# Fitting a minibinder to an arginine-rich helical surface

How does a small protein grip a surface covered in charges that water already solvates well? That is the problem posed by this site on a putative XRE-family transcriptional regulator from Burkholderiales. Long, flexible arginines share a mostly helical face with a few acidic and nonpolar side chains, and a binder has to make up for the water it displaces from them.

The target sequence: MSTFSLALPDEICRELGQRVHDRRVGMNLPASELAARIGVSHRTVLRFEATGKCTLDTFVKILEALGAIEDLQPVLAAPVQSVAEMRERATASTRKRAYRKRTNP

The starting minibinder, 74 residues long: SGELSNQLDSLYEQERDDPESEQFRADFIDFAEKLIARGAGSIFPDGYEDNIPGVFFAYTDRIEEAVDAIEAAQ

Predicted complex (target, then binder):
């Protein structure tokens, strides 16, 4: 799949389903066992892997069971650049005060 | 856990593996005809055979409801 910014929502969902399938198989984890661990039906896991459709609650549980919950941490988080920008703005503000004192040539 | 439920599970696995496969197409049509025969034909618009992956994706919820209802009545 290309970048998510170029994909339709349905395509993104299908890609996430495929990624879950690939990780689960790579862990040698049967779909029925994943379903049992998180308290959903076997079909719920099959449907997600095929279509990316499920409740958000189920998606979080899938990520937890596959050891991938940390990948969700940055989603909608505040940008790290904001901290760097605040430091730069504070430095510029200090210089601005110094220059205003010199406006009386 | 019935026959239709097993077929639906298989269709999900087949679509995940290759939605363009002839086996998936054939199995979906057979499954759809069984649902139509049981009174769930409104799920499958005329010409659905021309875009089976799209129809399956769009009508997932209705298909599952129909399977569950049919099997609960057995």
């Amino acid at each position: 799949m290309s970048t998510f910014s170029l994909a339709l929502p349905d395509e993104i969902c299908r890609e996430l389903g495929q990624r879950v399938h690939d990780r689960r198989v790579g862990m040698n984890l049967p779909a029925s066992e994943l379903a049992a661990r998180i308290g959903v039906s076997h079909r719920t896991v099959l449907r997600f892997e095929a279509t990316g459709k499920c409740t958000l609650d189920t998606f979080v549980k899938i990520l937890e069971a596959l050891g991938a919950i940390e990948d969700l941490q940055p989603v909608l988080a505040a940008p790290v650049q904001s901290v760097a920008e605040m430091r730069e703005r504070a430095t510029a503000s200090t210089r601005k005060r110094a220059y205003r004192k010199r406006t009386n040539p | 856990s019935g026959e239709l439920s097993n077929q639906l599970d298989s269709l999900y696995e087949q679509e995940r593996d290759d939605p363009e496969s002839e086996q998936f197409r054939a199995d979906f049509i057979d499954f759809a005809e069984k649902l139509i025969a049981r009174g769930a034909g409104s799920i499958f618009p005329d010409g659905y055979e021309d875009n089976i992956p799209g129809v399956f994706f769009a009508y997932t919820d209705r298909i599952e409801e129909a399977v569950d209802a049919i099997e609960a009545a057995q």

Every structure and every effect on binding described here is a computer prediction, not a measurement.

The binder starts out touching the target with two helices. On helix 1, S5, L8 and D9 gather around target R43, E13 rests on target L46, Y12 lies across target R43, L46, R47 and A50, and R16 pairs with target E49. On helix 3, F57 sits among target D10, R14, T51 and K53, T60 touches target R47, and E64 and D68 form salt bridges to target R47 and R43, respectively.

A script picks the mutations, all of them in the binder. Each mutant is built from and compared with the best design so far, called the template.

## 1. Q7M and Y59N

Together, Q7M and Y59N are expected to help. Neither position 7 in helix 1 nor position 59 in helix 3 keeps a steady hold on the target, before or after. Nearby, binder T60 trades its contact with target R47 for a hydrogen bond to target K53. That suggests an indirect effect, which cannot be assigned to either mutation. Both enter the template.

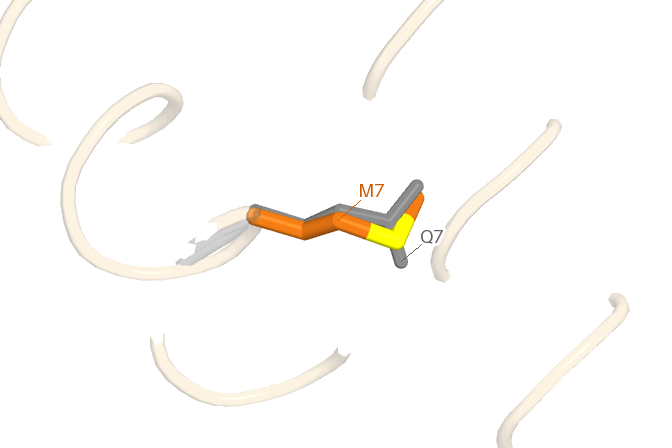
Q7M, with the old side chain in gray and the new in orange; target residues, blue in the close-ups, are too distant to be drawn here. Dashes in these pictures mark polar contacts in a single prediction; the text goes by what most predictions agree on, which may be fewer bonds.

## 2. Y12Q, F57K and T60W

The combination of Y12Q, F57K and T60W is expected to hurt badly, and the mutant cannot be placed on the target with confidence. It removes the aromatic rings of binder Y12 and F57, puts a positive charge where F57 meets target R14 and K53, and replaces a small hydrogen-bonding residue with a bulky one. Any of these could be responsible, and none is kept.

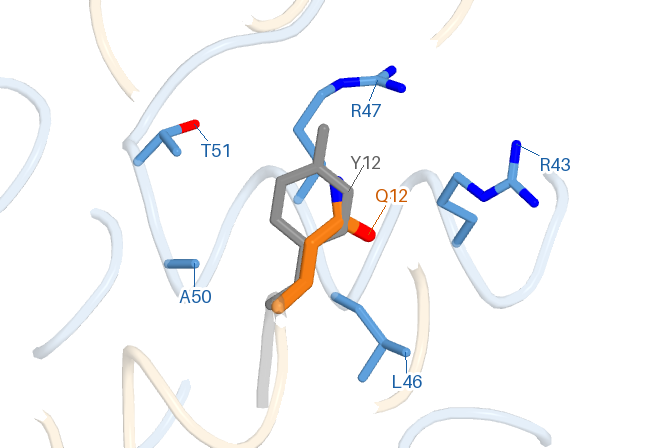
Y12Q, overlaid on the template's pose, with target R43, L46, R47, A50 and T51.

## 3. F57L and E64D

F57L and E64D are expected to hurt a great deal. Leucine touches only target T51, giving up the ring's contacts with D10, R14 and K53 and the backbone hydrogen bond to K53. The shorter aspartate still pairs with target R47 but no longer lies against it. Binder T60 also loses its bond to K53. Keeping a residue nonpolar or acidic apparently does not guarantee a fit, and the template stands.

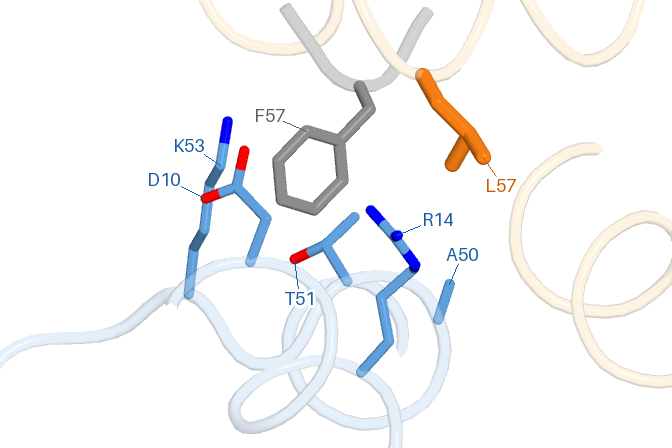
F57L beside target D10, R14, A50, T51 and K53.

## 4. E15L, F31L and T60S

This mutant carries E15L, F31L and T60S, a set that is expected to help. Binder E15 only grazes target A50 and T51, whereas leucine settles against A50, a plausible nonpolar match for its methyl group. Serine preserves threonine's hydrogen bond to target K53, and position 31 in helix 2 has no lasting contact either way. The leucine at 15 is a tempting explanation, but it is not tested alone. All three carry forward.

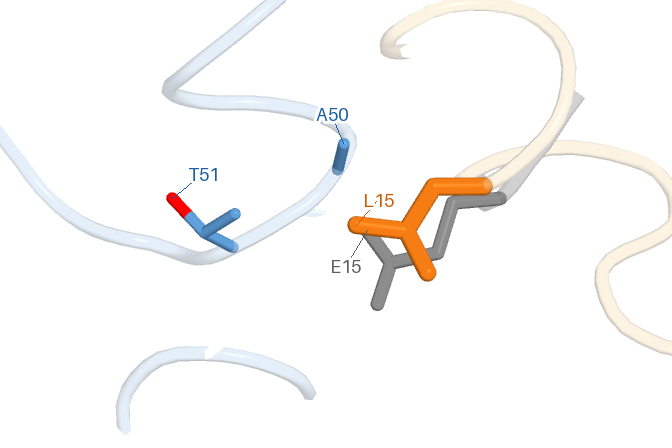
E15L next to target A50 and T51.

## 5. D50E

On its own, D50E is expected to help. It lengthens an acidic side chain in a binder loop by one methylene group. Neither version makes steady contact with the target, so the contacts do not explain the gain. E50 joins the template.

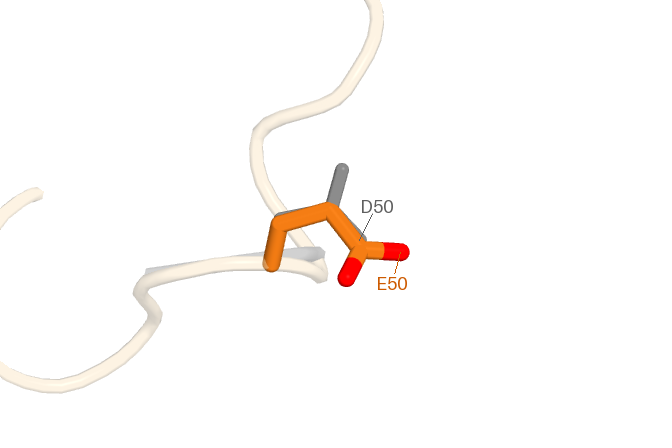
D50E, with no target residue near enough to draw.

## 6. R16Y and F57Y

Introducing R16Y and F57Y is expected to hurt severely. Binder Y16 touches target Q18, H21 and A50 and hydrogen-bonds to D22, but it cannot replace arginine's salt bridge to target E49. Binder Y57 keeps target R14, T51 and the backbone bond to K53, while losing the packing against D10 and K53. Binder Y12 also slips off target A50. The new contacts seem not to cover the losses, and both mutations are dropped.

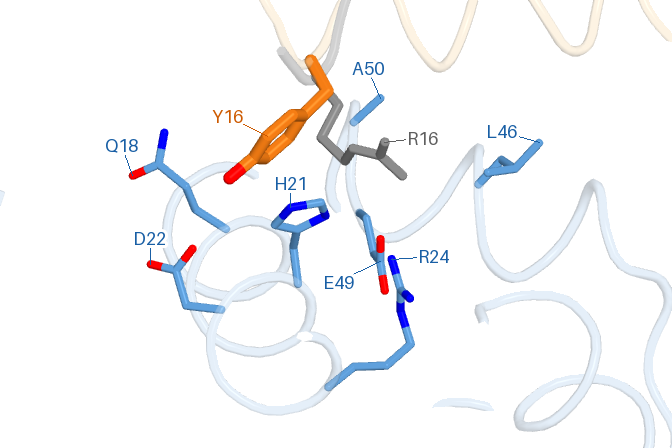
R16Y among target Q18, H21, D22, R24, L46, E49 and A50.

## 7. S5Y

The single mutation S5Y is expected to hurt badly. Serine hydrogen-bonds to target R43, whereas tyrosine only leans against it, and the salt bridge from binder D68 to the same arginine disappears. The large ring probably disturbs the polar partners arranged around R43. The template keeps its serine.

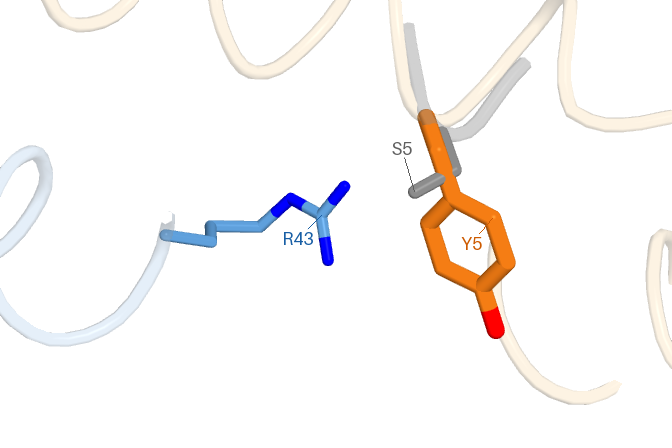
S5Y beside target R43.

## 8. L15E and E64D

Pairing L15E with E64D is expected to hurt greatly. Glutamate at 15 still touches target A50 and adds a salt bridge to target R14. In the current template, binder E64 lies against both target R43 and R47 and forms salt bridges with them, while aspartate retains only the bridge to R47. Lost reach is a likely cause, though removing the leucine may contribute. Neither mutation is kept.

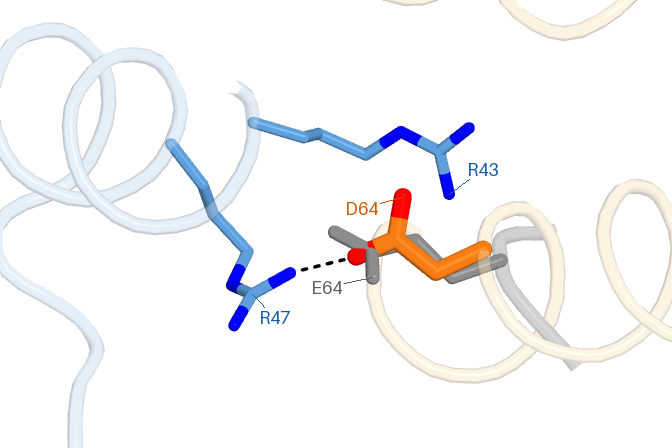
E64D with target R43 and R47.

## 9. Y12V and F57N

Y12V with F57N is expected to hurt severely, and no reliable bound arrangement emerges. In the template, Y12 spans target R43, L46, R47, A50 and now T51, while F57 covers the neighboring patch. Valine and asparagine are probably too small to stand in for these rings. The template is unchanged.

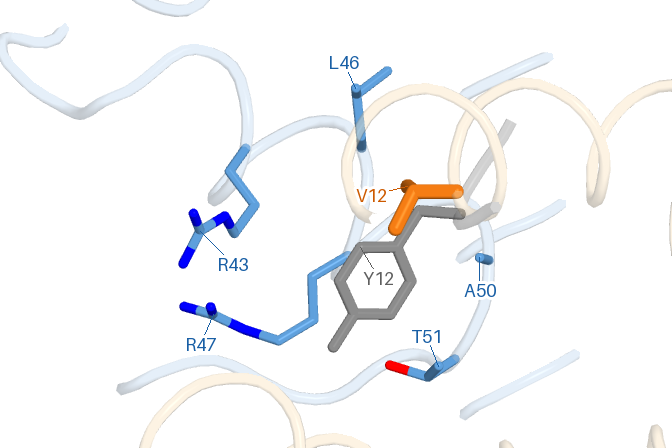
Y12V, superimposed on the template's pose, with target R43, L46, R47, A50 and T51.

## 10. Y12F and F57S

Here the mutations are Y12F and F57S, and they are expected to hurt a great deal. Phenylalanine at 12 keeps most of tyrosine's contacts but loses target T51. Serine at 57 holds only the hydrogen bond to target K53, which comes from the backbone. Binder E64 also stops lying against target R47. The emptied patch at 57 looks like the larger loss, but the two are not separated. Both are discarded.

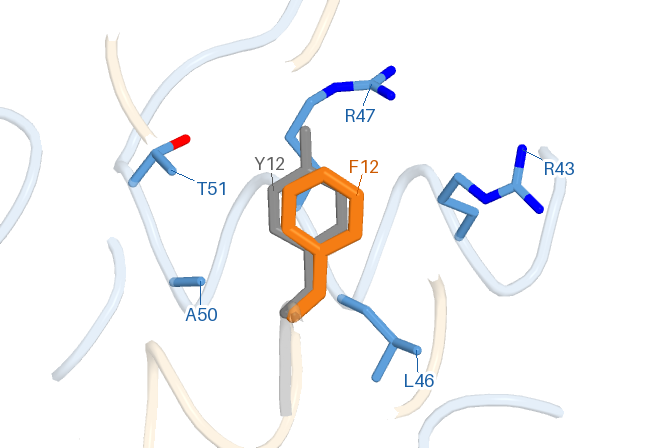
Y12F against target R43, L46, R47, A50 and T51.

## 11. Y12F, F57E and S60A

Taken together, Y12F, F57E and S60A are expected to hurt. Binder F12 again misses target T51. Binder E57 touches T51 and forms a salt bridge with target R14, but positions 57 and 60 both lose their hydrogen bonds to target K53. Target R47 gains a salt bridge from binder D61 and loses the packing of binder E64. The new charge pairs may offer partial compensation, but the template stays.

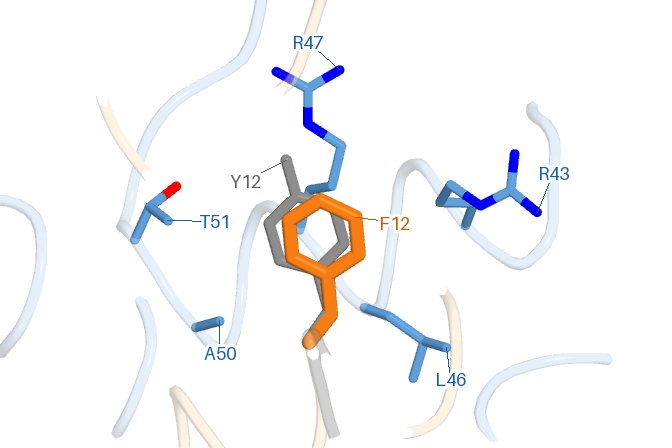
Y12F surrounded by target R43, L46, R47, A50 and T51.

## 12. Y12N and E13V

Y12N and E13V are expected to hurt badly, leaving the binder's placement uncertain. Both original helix 1 residues rest on target L46, and the tyrosine extends well beyond it. Shortening them plausibly uncovers this nonpolar spot, though there are no dependable new contacts to check. Neither carries forward.

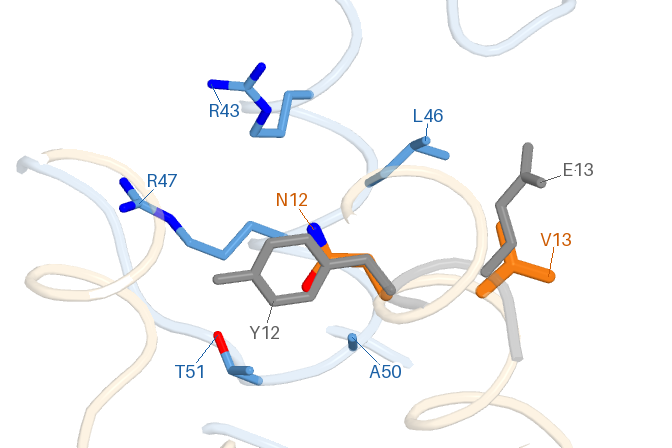
Y12N and E13V with target R43, L46, R47, A50 and T51.

## 13. F57D, S60N and D68F

Changing helix 3 with F57D, S60N and D68F is expected to hurt severely. No convincing complex is predicted. The mutant lacks the ring at 57, the serine that bonds to target K53, and an acidic partner for target R43, so the blame cannot be narrowed down. The template remains as it is.

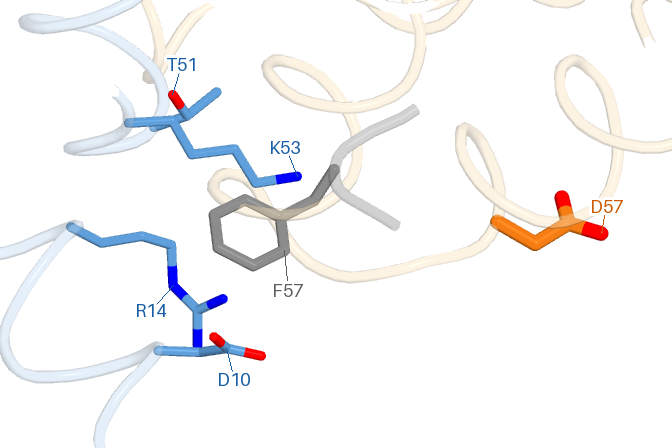
F57D, placed on the template's pose, with target D10, R14, T51 and K53.

## 14. R16N and E64D

R16N plus E64D is expected to hurt greatly, and the mutant finds no well-defined position on the target. Asparagine has no charge to pair with target E49, and aspartate has less reach toward target R43 and R47. Compromising salt bridges on both helices at once may be the cause. Both mutations are set aside.

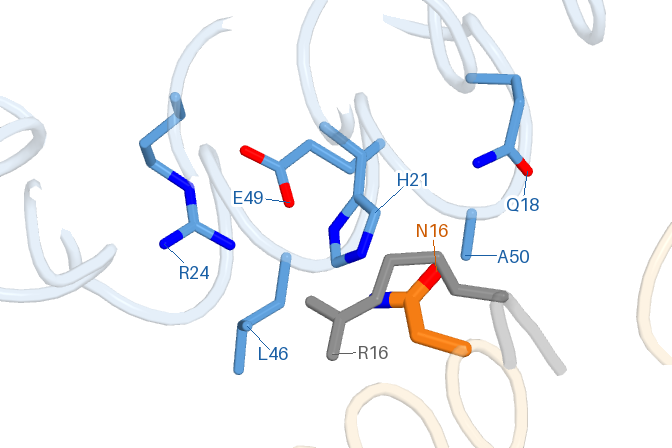
R16N near target Q18, H21, R24, L46, E49 and A50.

## 15. E13L, L15F and E64K

The trio of E13L, L15F and E64K is expected to hurt badly. Again there is no trustworthy bound structure. Lysine puts a positive charge where glutamate pairs with target R43 and R47, so repulsion is a reasonable suspect, although the changes facing target L46 and A50 could matter too. None enters the template.

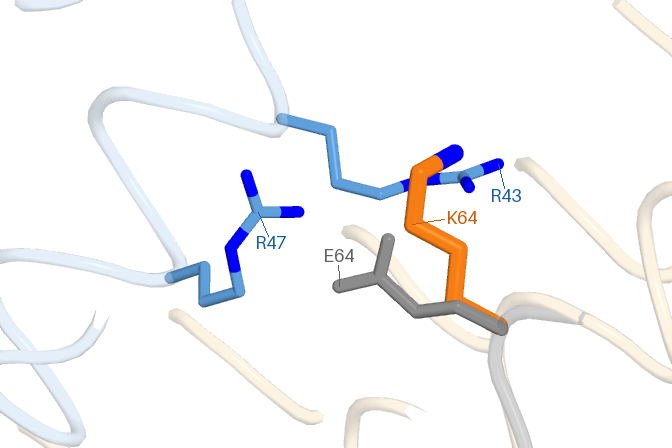
E64K, overlaid on the template's pose, with target R43 and R47.

## 16. F57E, A58E and E64A

Combining F57E, A58E and E64A is expected to hurt a great deal. Binder E57 pairs with target R14 and touches T51 but lets go of D10 and K53, and position 58 loses its faint contact with K53. Alanine at 64 touches target R43 but can form no salt bridges. Binder D9 also loses its bridge to R43. A new bridge from binder D61 to target R47 appears insufficient, and the template holds.

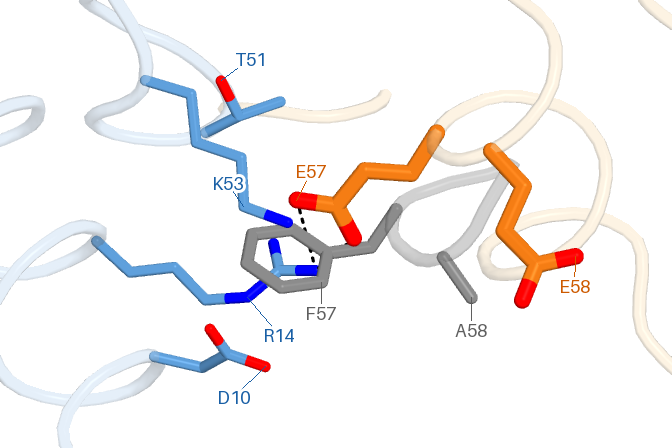
F57E and A58E with target D10, R14, T51 and K53.

## 17. S5Y, F57Q and E64W

S5Y, F57Q and E64W are expected to hurt severely. Binder W64 lies against target R43, T44 and R47, binder Q57 bonds to the backbone of target T51, and binder R16 gains a hydrogen bond to target H21. Yet the ring at 57, the hydrogen bond from S5 and the salt bridges from E64 and D68 are all gone. Bulk seems a poor substitute for polar partners around these arginines, though S5Y is already costly alone. Nothing is kept.

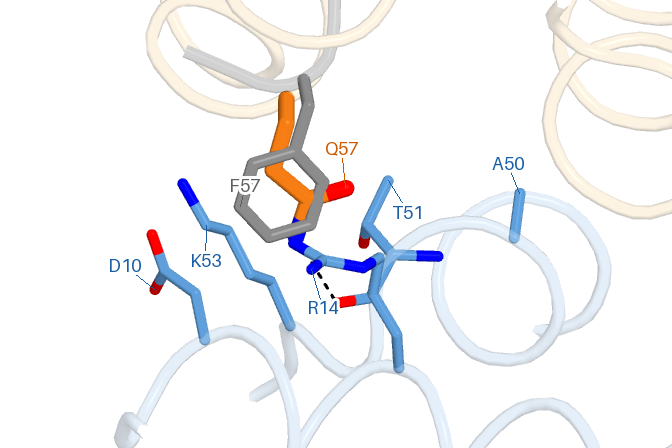
F57Q among target D10, R14, A50, T51 and K53.

## 18. Y12H

By itself, Y12H is expected to hurt greatly. Histidine still touches target R43, L46, R47 and A50, but not T51. Target R47 also changes partners, gaining a hydrogen bond from binder S60 and a salt bridge from binder D61 while losing the packing of binder E64. The smaller, more polar ring probably fills this space less well. Tyrosine stays.

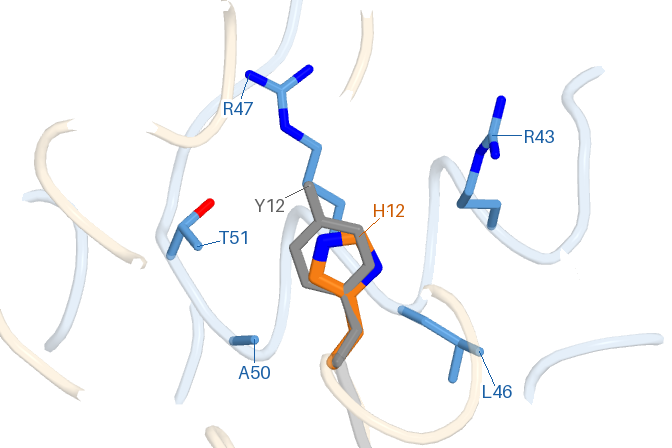
Y12H against target R43, L46, R47, A50 and T51.

## 19. R16P, F57R and A58T

The set R16P, F57R and A58T is expected to hurt. Proline keeps contact with target H21, E49 and A50 and adds a backbone hydrogen bond to Q18, but forfeits the salt bridge to E49. Binder R57 touches only target R14, a like charge. Elsewhere, binder E64 loses its packing and D68 its salt bridge. New links from binder S5 to target R43 and binder D61 to target K53 apparently fall short, and the template is retained.

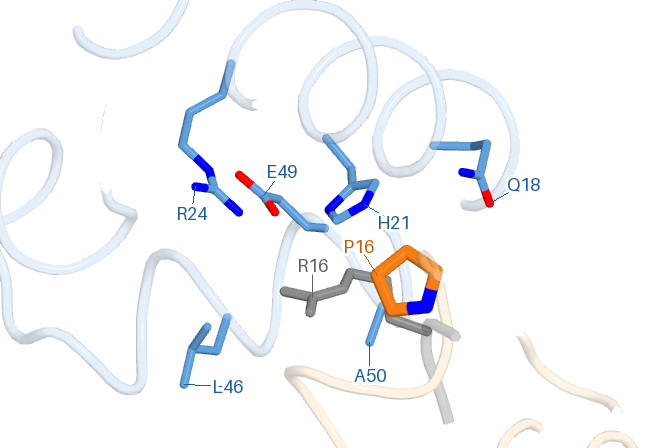
R16P with target Q18, H21, R24, L46, E49 and A50.

## What this target wants from a binder

The best design is mutant 5, which carries Q7M, E15L, F31L, D50E, Y59N and T60S. It is predicted to be a far better binder than the starting design, and its interface is modelled with confidence.

Its sequence: SGELSNMLDSLYEQLRDDPESEQFRADFIDLAEKLIARGAGSIFPDGYEENIPGVFFANSDRIEEAVDAIEAAQ

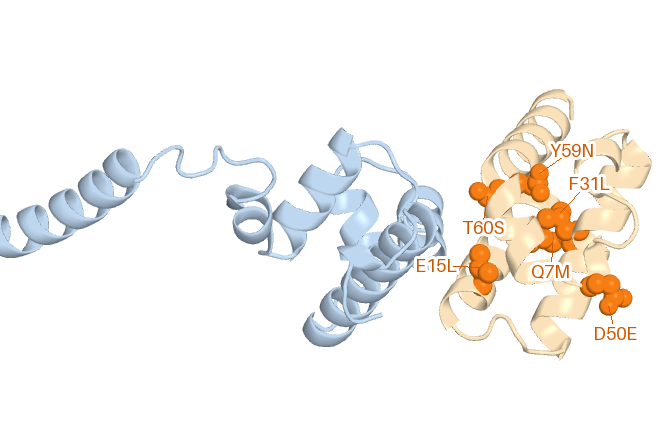
The final complex, with the target in pale blue, the binder in pale orange and the side chains that differ from the start as orange spheres.

The predictions favor two aromatic anchors on the binder: tyrosine at 12, spread over target R43, L46, R47, A50 and T51, and phenylalanine at 57, against target D10, R14, T51 and K53. A single mutation supports the case for Y12. Every replacement of F57 fares worse too, but always in company with other mutations.

Around these rings, the predictions favor polar side chains of matching charge and length. Target R43 is served by a small hydrogen-bonding serine at binder position 5 and aspartates at 9 and 68. Glutamate at 64 reaches both target R43 and R47, and arginine at 16 pairs with target E49. Leucine at 15 against target A50 and a small hydroxyl at 60 beside target K53 also belong to the preferred design, though neither is tested alone. Positions with no steady target contact can matter as well, as D50E shows.

The changes to avoid, on these predictions, are shrinking the aromatic anchors, crowding position 5, removing the charge at 16, and shortening, neutralizing or reversing the acid at 64. Several mutants gain a salt bridge or hydrogen bond and are still expected to bind less well, so each new contact should be weighed against what it displaces.